The target was a carrier domain-containing protein from Planosporangium.

Target sequence: MSVRIAQEDLAVFLDAGAGLKIPVADLTPDAQFASLGVDSLAVLGLTAEIERRYHVKLTAEVTGSTSIAAFLRSVNEQLLAAA

Starting binder sequence: DIEKWRRLLRRLALIVLRYRRNGKVDDEIYNYFRDIVDRWEEYRRKAERGDDDSDEDFREFERENEPLFKIILENEDSDEEVLRKLRELVRRRQ

Predicted starting complex, target first:
């Protein structure tokens, strides 16, 4: 079964994993995590929640300049490889 | 090893983030832990590059944060106890 997450899923994971309520409209492809208030601690919570939900181990190379598009691409590549 | 510490820091992150949402983690505690995560990431990247002194840098990080790692390791059953001890640790460090 193929698993892929989009901006709507990311918003849910940010809330569940890091307690950040960021509107889906703000999760534009070019938006950067730092500009959205997603710091290194929030990234740890976010990736932990994705790993829990899909039973995967993610390699997270996320900095404050990481864009939404780049993050989703990386995660979706890893979800596909794990399927 | 690096993966062990990633799992420990991840657990602590989830505790801090959950309790911050409930107003039980102030900025001092949050910023303290966030800075530790940032420093761990810096040392992890040095190790991935294969720097000759990366093991010594990581041991120094471990020595500096030994009380924090003990709190996590000794309280696997209680998130509230981890948070309580974290508050005490931050208070004592100034």
């Amino acid at each position: 079964m193929s698993v892929r997450i989009a901006q709507e899923d990311l918003a849910v994971f940010l809330d569940a994993g890091a307690g950040l309520k960021i509107p889906v409209a703000d999760l534009t492809p070019d938006a950067q995590f730092a500009s959205l208030g997603v710091d290194s601690l929030a990234v740890l919570g976010l990736t932990a929640e994705i790993e829990r939900r899909y039973h995967v181990k993610l390699t997270a190379e996320v900095t404050g300049s990481t864009s939404i598009a780049a993050f989703l691409r990386s995660v979706n590549e890893q979800l596909l490889a794990a399927a | 090893d690096i993966e062990k510490w990633r799992r420990l820091l991840r657990r602590l992150a989830l505790i801090v983030l959950r309790y911050r949402r409930n107003g039980k983690v102030d900025d001092e505690i949050y910023n303290y832990f966030r800075d530790i995560v940032d420093r761990w990431e810096e040392y992890r990247r040095k190790a991935e590059r294969g720097d000759d002194d990366s093991d010594e840098d990581f041991r120094e990080f471990e020595r500096e944060n030994e009380p924090l790692f003990k709190i996590i390791l000794e309280n696997e059953d209680s998130d509230e106890e981890v948070l309580r001890k974290l508050r005490e640790l931050v208070r004592r460090r100034q």

Nothing was measured in the lab: every structure was computed, and each effect was judged from the predicted interface.

The first variant combined L17F, R21L and R44Y. In the binder's first helix, Leu17 lay against the target's Ala18 and Leu41, and Arg21 against its Gly19. Arg44, in the second helix, formed a salt bridge with the target's Glu61. Predicted binding was essentially unchanged, so the starting design remained the parent sequence. Phe17 reached further, adding the target's Gly17, Ala42 and Gly45, but Leu21 only grazed the surface and Tyr44 rested on Glu61 with no charge to offer. The binder's Arg6 picked up a salt bridge to Glu61 instead. Gains and losses may have cancelled.

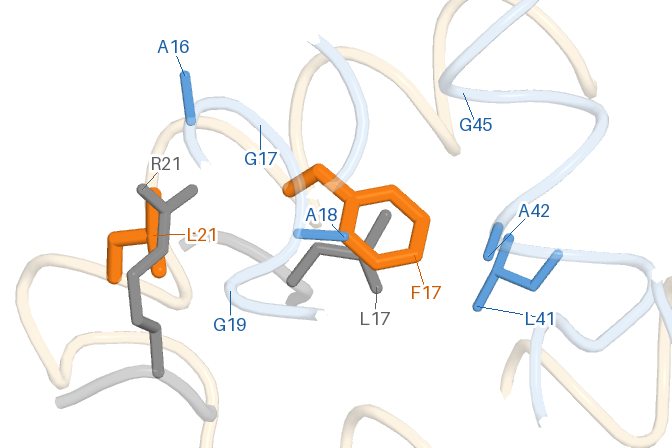
L17F and R21L near the target's Ala18, Gly19 and Leu41, with old side chains in gray, new ones in orange and target residues in blue. Dashes in these pictures mark polar contacts in a single prediction; the text counts only contacts that most of the models share.

Next came L17H with E48A. The first swap again replaced the leucine touching the target's Ala18 and Leu41, and the second removed a glutamate lying close to the target's like-charged Glu61. This variant came out ahead in the prediction and became the parent sequence. His17 fitted against the target's Gly17, Ala18, Leu41 and Ala42 and hydrogen-bonded to the backbone of Ala18 and Leu41, while Ala48 made no lasting contact. Small target residues tend to leave backbone exposed, which probably suited a ring able to form hydrogen bonds. Relief of charge repulsion may also have contributed.

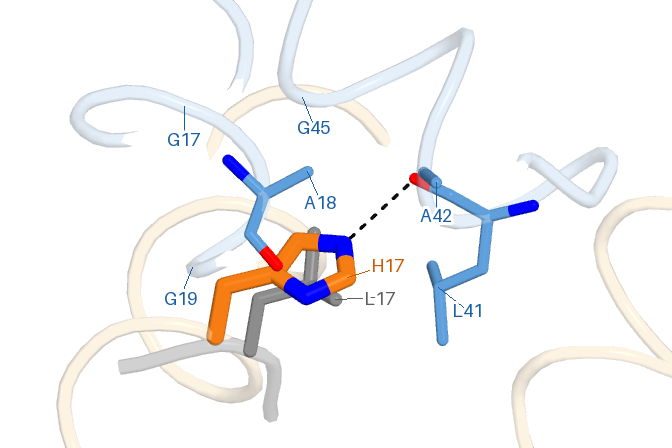
L17H among the target's Gly17, Ala18, Leu41 and Ala42.

A13F and Y30M were then tried together. The binder's Ala13, in the first helix, touched the target's Leu44. Tyr30, in the second, lay across the target's Asp39 and Leu41 and hydrogen-bonded to Asp39. The pair was predicted to weaken binding greatly and was dropped. The binder could no longer be placed reliably, so there were no new contacts to read. Phenylalanine may have been too large for the alanine's space, and methionine lacks tyrosine's ring and hydroxyl. Either could have been responsible.

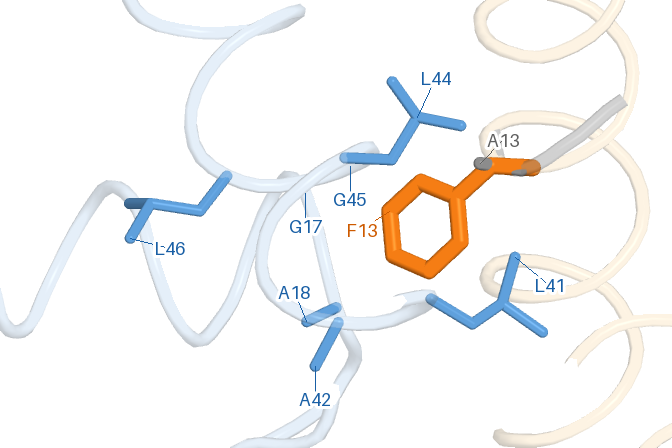
A13F, laid onto the parent's pose, near the target's Leu41, Leu44 and Gly45.

Another variant paired R21K with V90A. In the current parent, Arg21 made a salt bridge and a backbone hydrogen bond with the target's Asp15, while Val90 sat in the fourth helix, clear of the target. The prediction hardly moved, and the parent was kept. Lys21 reproduced both interactions, suggesting that either positive side chain could serve, and Ala90 stayed out of contact.

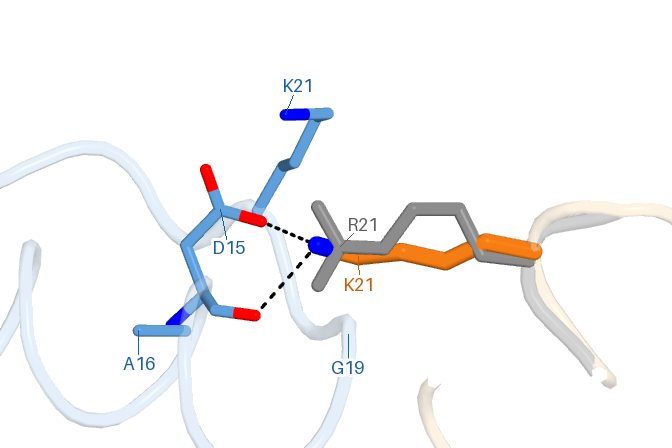
R21K beside the target's Asp15, Ala16 and Gly19.

Y30Q and R44L both altered the binder's second helix, replacing the tyrosine on the target's Asp39 and Leu41 and the arginine paired with its Glu61. The variant fell far behind in the prediction and was discarded. Again, no trustworthy arrangement of the complex emerged. Glutamine can form hydrogen bonds, but has no broad ring to cover a leucine. Since Arg44 had been replaced earlier without a net cost, the loss of Tyr30 was the stronger suspect, though neither swap was tested alone.

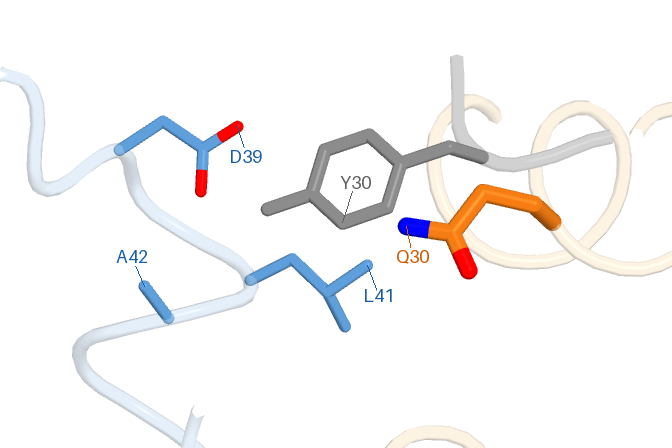
Y30Q near the target's Asp39, Leu41 and Ala42.

The following variant carried R10K, E76P and R87K. Arg10, in the first helix, touched the target's Ala48 and formed a salt bridge with its Glu51. The binder's Glu76, in a loop, and Arg87, in the fourth helix, had no steady target contacts. Together the swaps were predicted to strengthen binding, and all three entered the parent sequence. Lys10 kept the salt bridge and nestled against the target's Leu44, Ala48 and Glu51. Its slimmer chain may have fitted that helix better while still delivering a positive charge. Pro76 and Lys87 remained off the interface, though an effect through the binder's fold could not be excluded.

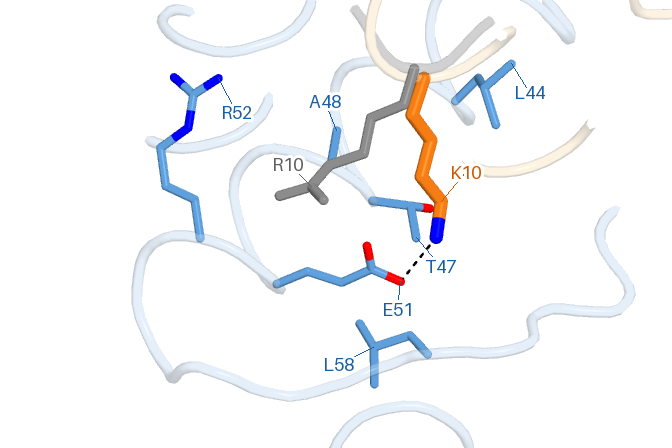
R10K facing the target's Leu44, Ala48 and Glu51.

R7E and K24E each reversed a charge. The binder's Arg7, in the first helix, stood near the target's similarly positive Lys57, and its Lys24 lay in a loop without touching the target. The prediction put this variant ahead, making it the new parent sequence. Glu7 formed a salt bridge with Lys57, although it also approached the target's negative Glu51. Glu24 made no contact, and the binder's Ala13 now reached the target's Leu41. Turning a repulsion into an attraction was the likeliest explanation.

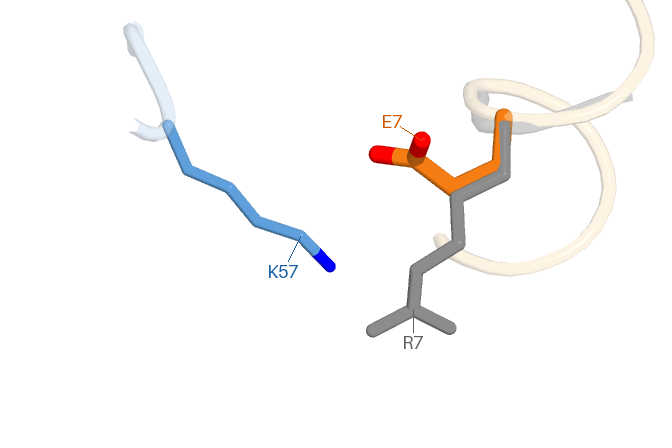
R7E next to the target's Lys57.

K4E was then combined with R21K. The binder's Lys4, early in the first helix, had no regular partner on the target, while Arg21 now hydrogen-bonded to the backbone of the target's Asp15 and Ala16. Computed binding stayed about level, and neither swap was adopted. Glu4 was likewise unengaged. Lys21 formed a salt bridge with Asp15 and leaned on the target's Gly19, apparently an even trade.

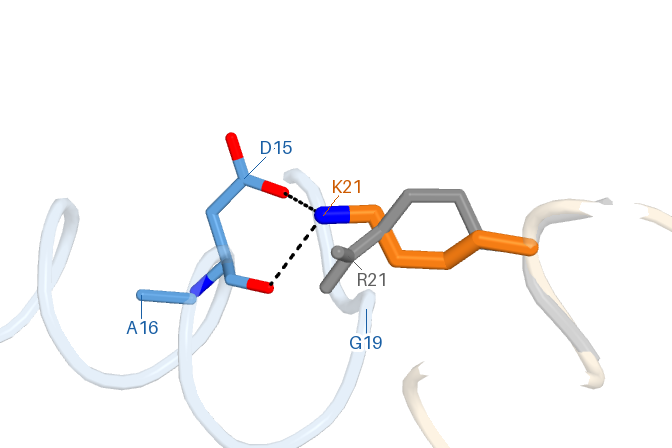
R21K with the target's Asp15, Ala16 and Gly19.

The next swaps were L9I and D38F. Leu9, in the first helix, only brushed the target's Leu44, and Asp38, in the second, hydrogen-bonded to its Ser40. A large weakening of binding was predicted, so the parent stood. Ile9 made fuller contact with Leu44, but Phe38 found no partner. The binder's Arg6 also lost its salt bridge to the target's Glu51 and its hydrogen bond to the backbone of Leu58. Phenylalanine could not replace the bond to Ser40, and the branched isoleucine may have shifted the first helix. Extra hydrophobic contact seemingly did not repay the lost polar interactions.

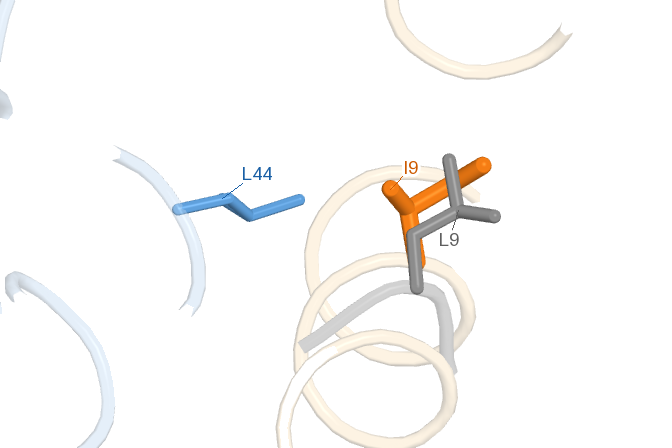
L9I beside the target's Leu44.

E7L, A13V and F33W were made together. The binder's Glu7 paired with the target's Lys57, Ala13 sat against its Leu41 and Leu44, and Phe33, in the second helix, skimmed Leu41. This combination came out far behind in the prediction and was set aside. Its placement on the target was too uncertain to interpret. Leucine could not keep the salt bridge, and the other two swaps added bulk near Leu41. As with A13F, crowding at position 13 was plausible but unproven.

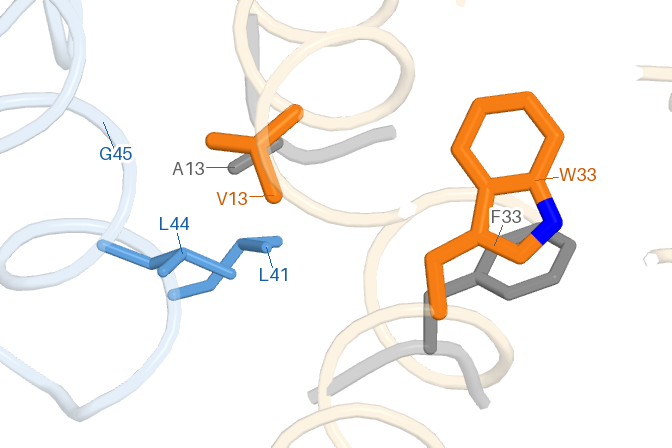
A13V and F33W around the target's Leu41, Leu44 and Gly45.

R21L, R34Y and R44K replaced three binder arginines. Arg21 bonded to the target's backbone at Asp15 and Ala16, Arg34 in the second helix lay along its Asp39 and Leu41, and Arg44 paired with its Glu61. Predicted binding weakened sharply, and the parent was retained. Leu21 merely rested on the target's Gly19, Tyr34 touched Asp39 but not Leu41, and Lys44 scarcely reached Glu61. The binder's Asp38 also lost its bond to the target's Ser40. Because R21L had appeared earlier in a neutral variant, the disturbance around position 34, or the accumulation of losses, seemed the likelier cause.

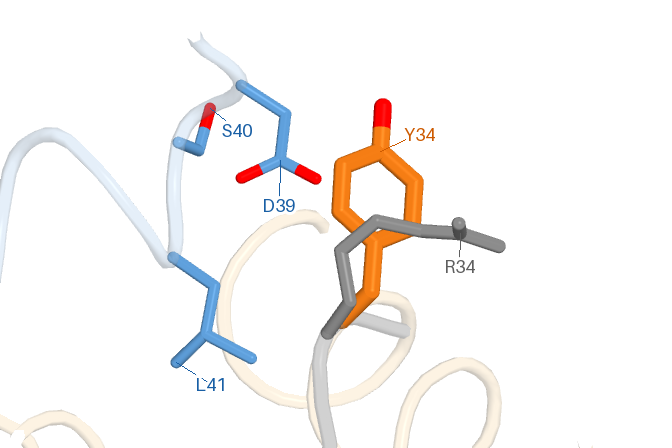
R34Y near the target's Asp39, Ser40 and Leu41.

E3D and D35S followed. The binder's Glu3, near the start of the first helix, formed a salt bridge with the target's Lys57, whereas Asp35, in the second helix, had no stable contact. The variant tied roughly with the parent in the prediction and was not carried forward. Neither Asp3 nor Ser35 engaged the target, while the binder's Arg34 gained a salt bridge to the target's Asp39. That gain, or Glu7 still pairing with Lys57, may have covered the loss.

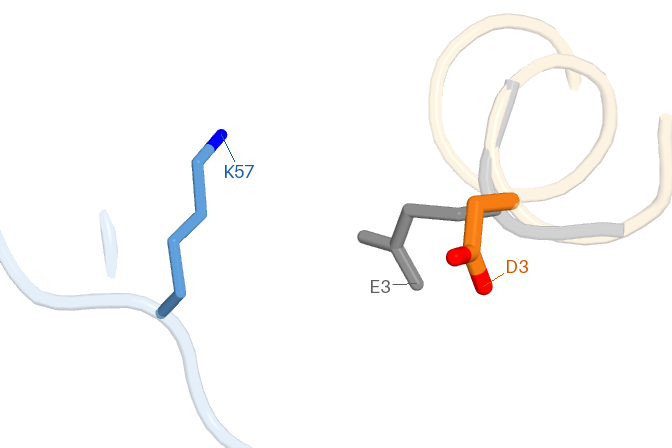
E3D near the target's Lys57.

Another variant joined E7G to R45P. The binder's Glu7 was paired with the target's Lys57, and Arg45, in the second helix, lightly touched its Glu61. These swaps were predicted to weaken binding and were left behind. Neither new residue held a target contact, and the binder's Arg6 lost its salt bridge to the target's Glu51. Glycine and proline both tend to destabilize helices, so the cost may have been structural as well as electrostatic.

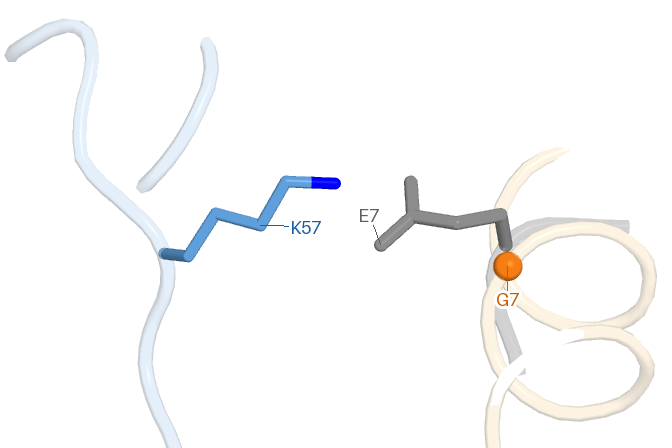
E7G near the target's Lys57.

E7D shortened the binder's partner for the target's Lys57, and the accompanying Y30F removed the hydroxyl from the tyrosine that bonded to the target's Asp39 and covered its Leu41. The pair came out behind in the prediction, leaving the parent in place. Asp7 preserved the salt bridge, but Phe30 kept only the Leu41 contact. The binder's Asp38 lost its bond to the target's Ser40, and His17 traded its backbone bonds at Ala18 and Leu41 for bonding to Gly17. This suggested that the tyrosine hydroxyl helped hold the surrounding contacts in position.

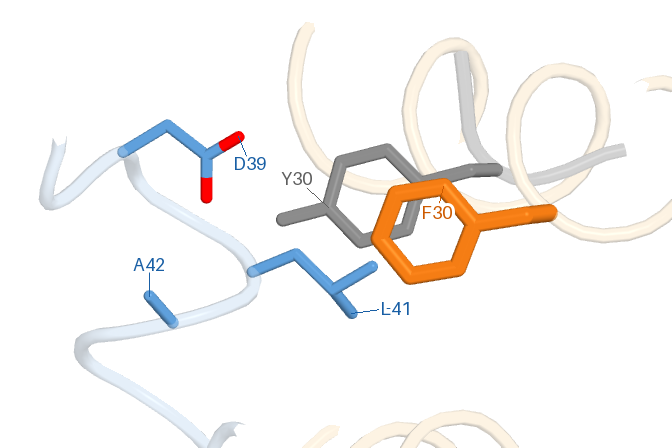
Y30F facing the target's Asp39, Leu41 and Ala42.

R21K was tried again, this time with K70R. The binder's Arg21 bonded to the backbone of the target's Asp15 and Ala16, and Lys70, in the third helix, lay off the interface. No appreciable change in binding was predicted, so the parent stayed. Lys21 made a salt bridge and a backbone hydrogen bond with Asp15, and Arg70 stayed clear of the target. Lysine once more appeared to be an adequate substitute.

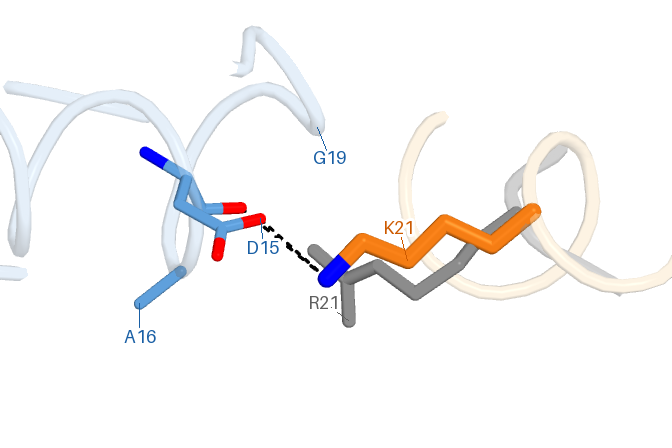
R21K alongside the target's Asp15, Ala16 and Gly19.

W40F and E60R changed residues in the binder's second and third helices, neither of which had a steady hold on the target. The variant was predicted to strengthen binding and became the parent sequence. Phe40 and Arg60 did not engage the target either, although the binder's Val37 gained contact with the target's Leu41. That contact had also appeared in variants that fell behind, so the contacts did not explain this result.

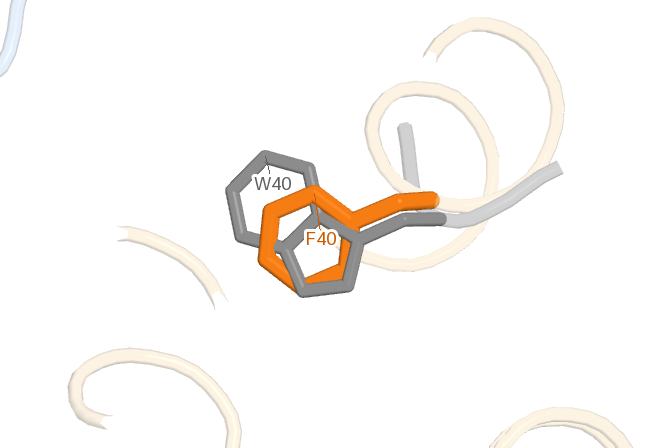
W40F, with no target residue close enough to be drawn.

That variant was the best overall, carrying R7E, R10K, L17H, K24E, W40F, E48A, E60R, E76P and R87K. It came out far ahead of the starting design in the prediction, with a confidently modelled interface.

Final binder sequence: DIEKWRELLKRLALIVHRYRRNGEVDDEIYNYFRDIVDRFEEYRRKAARGDDDSDEDFRRFERENEPLFKIILENPDSDEEVLRKLKELVRRRQ

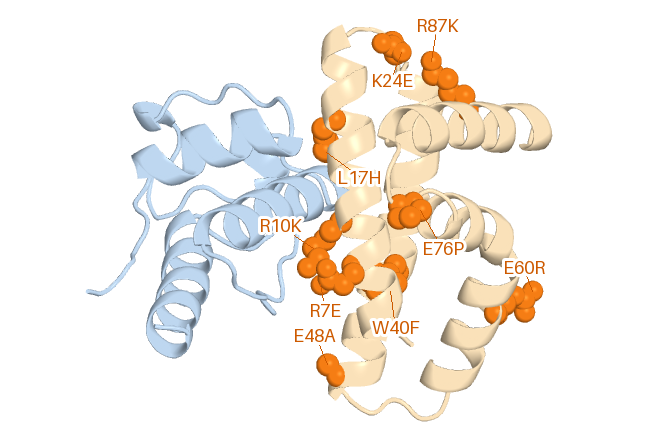
The whole final complex, with the target in pale blue, the binder in pale orange and side chains that differ from the start as orange spheres.

For this target, the predictions favored a close fit of the binder's first two helices around the target's Leu41, Leu44 and Ala48. That fit came from a small Ala13 and the nonpolar Leu14 and Val37, with His17 bonding to the target's backbone. Around the target's Asp39 and Ser40, they favored Tyr30 with both ring and hydroxyl, the long Arg34, and Asp38 as a hydrogen-bond partner. At the edges they favored complementary charges: the binder's Arg6 and Lys10 for the target's Glu51, Glu7 for its Lys57, and arginine or lysine at position 21 for its Asp15.

Because swaps always came in groups, these preferences remained inferences. On that basis, the predictions argued against enlarging binder position 13, replacing Tyr30, putting aromatic residues at 34 or 38, giving up the negative charge at 7, and placing glycine or proline within the contacting helices.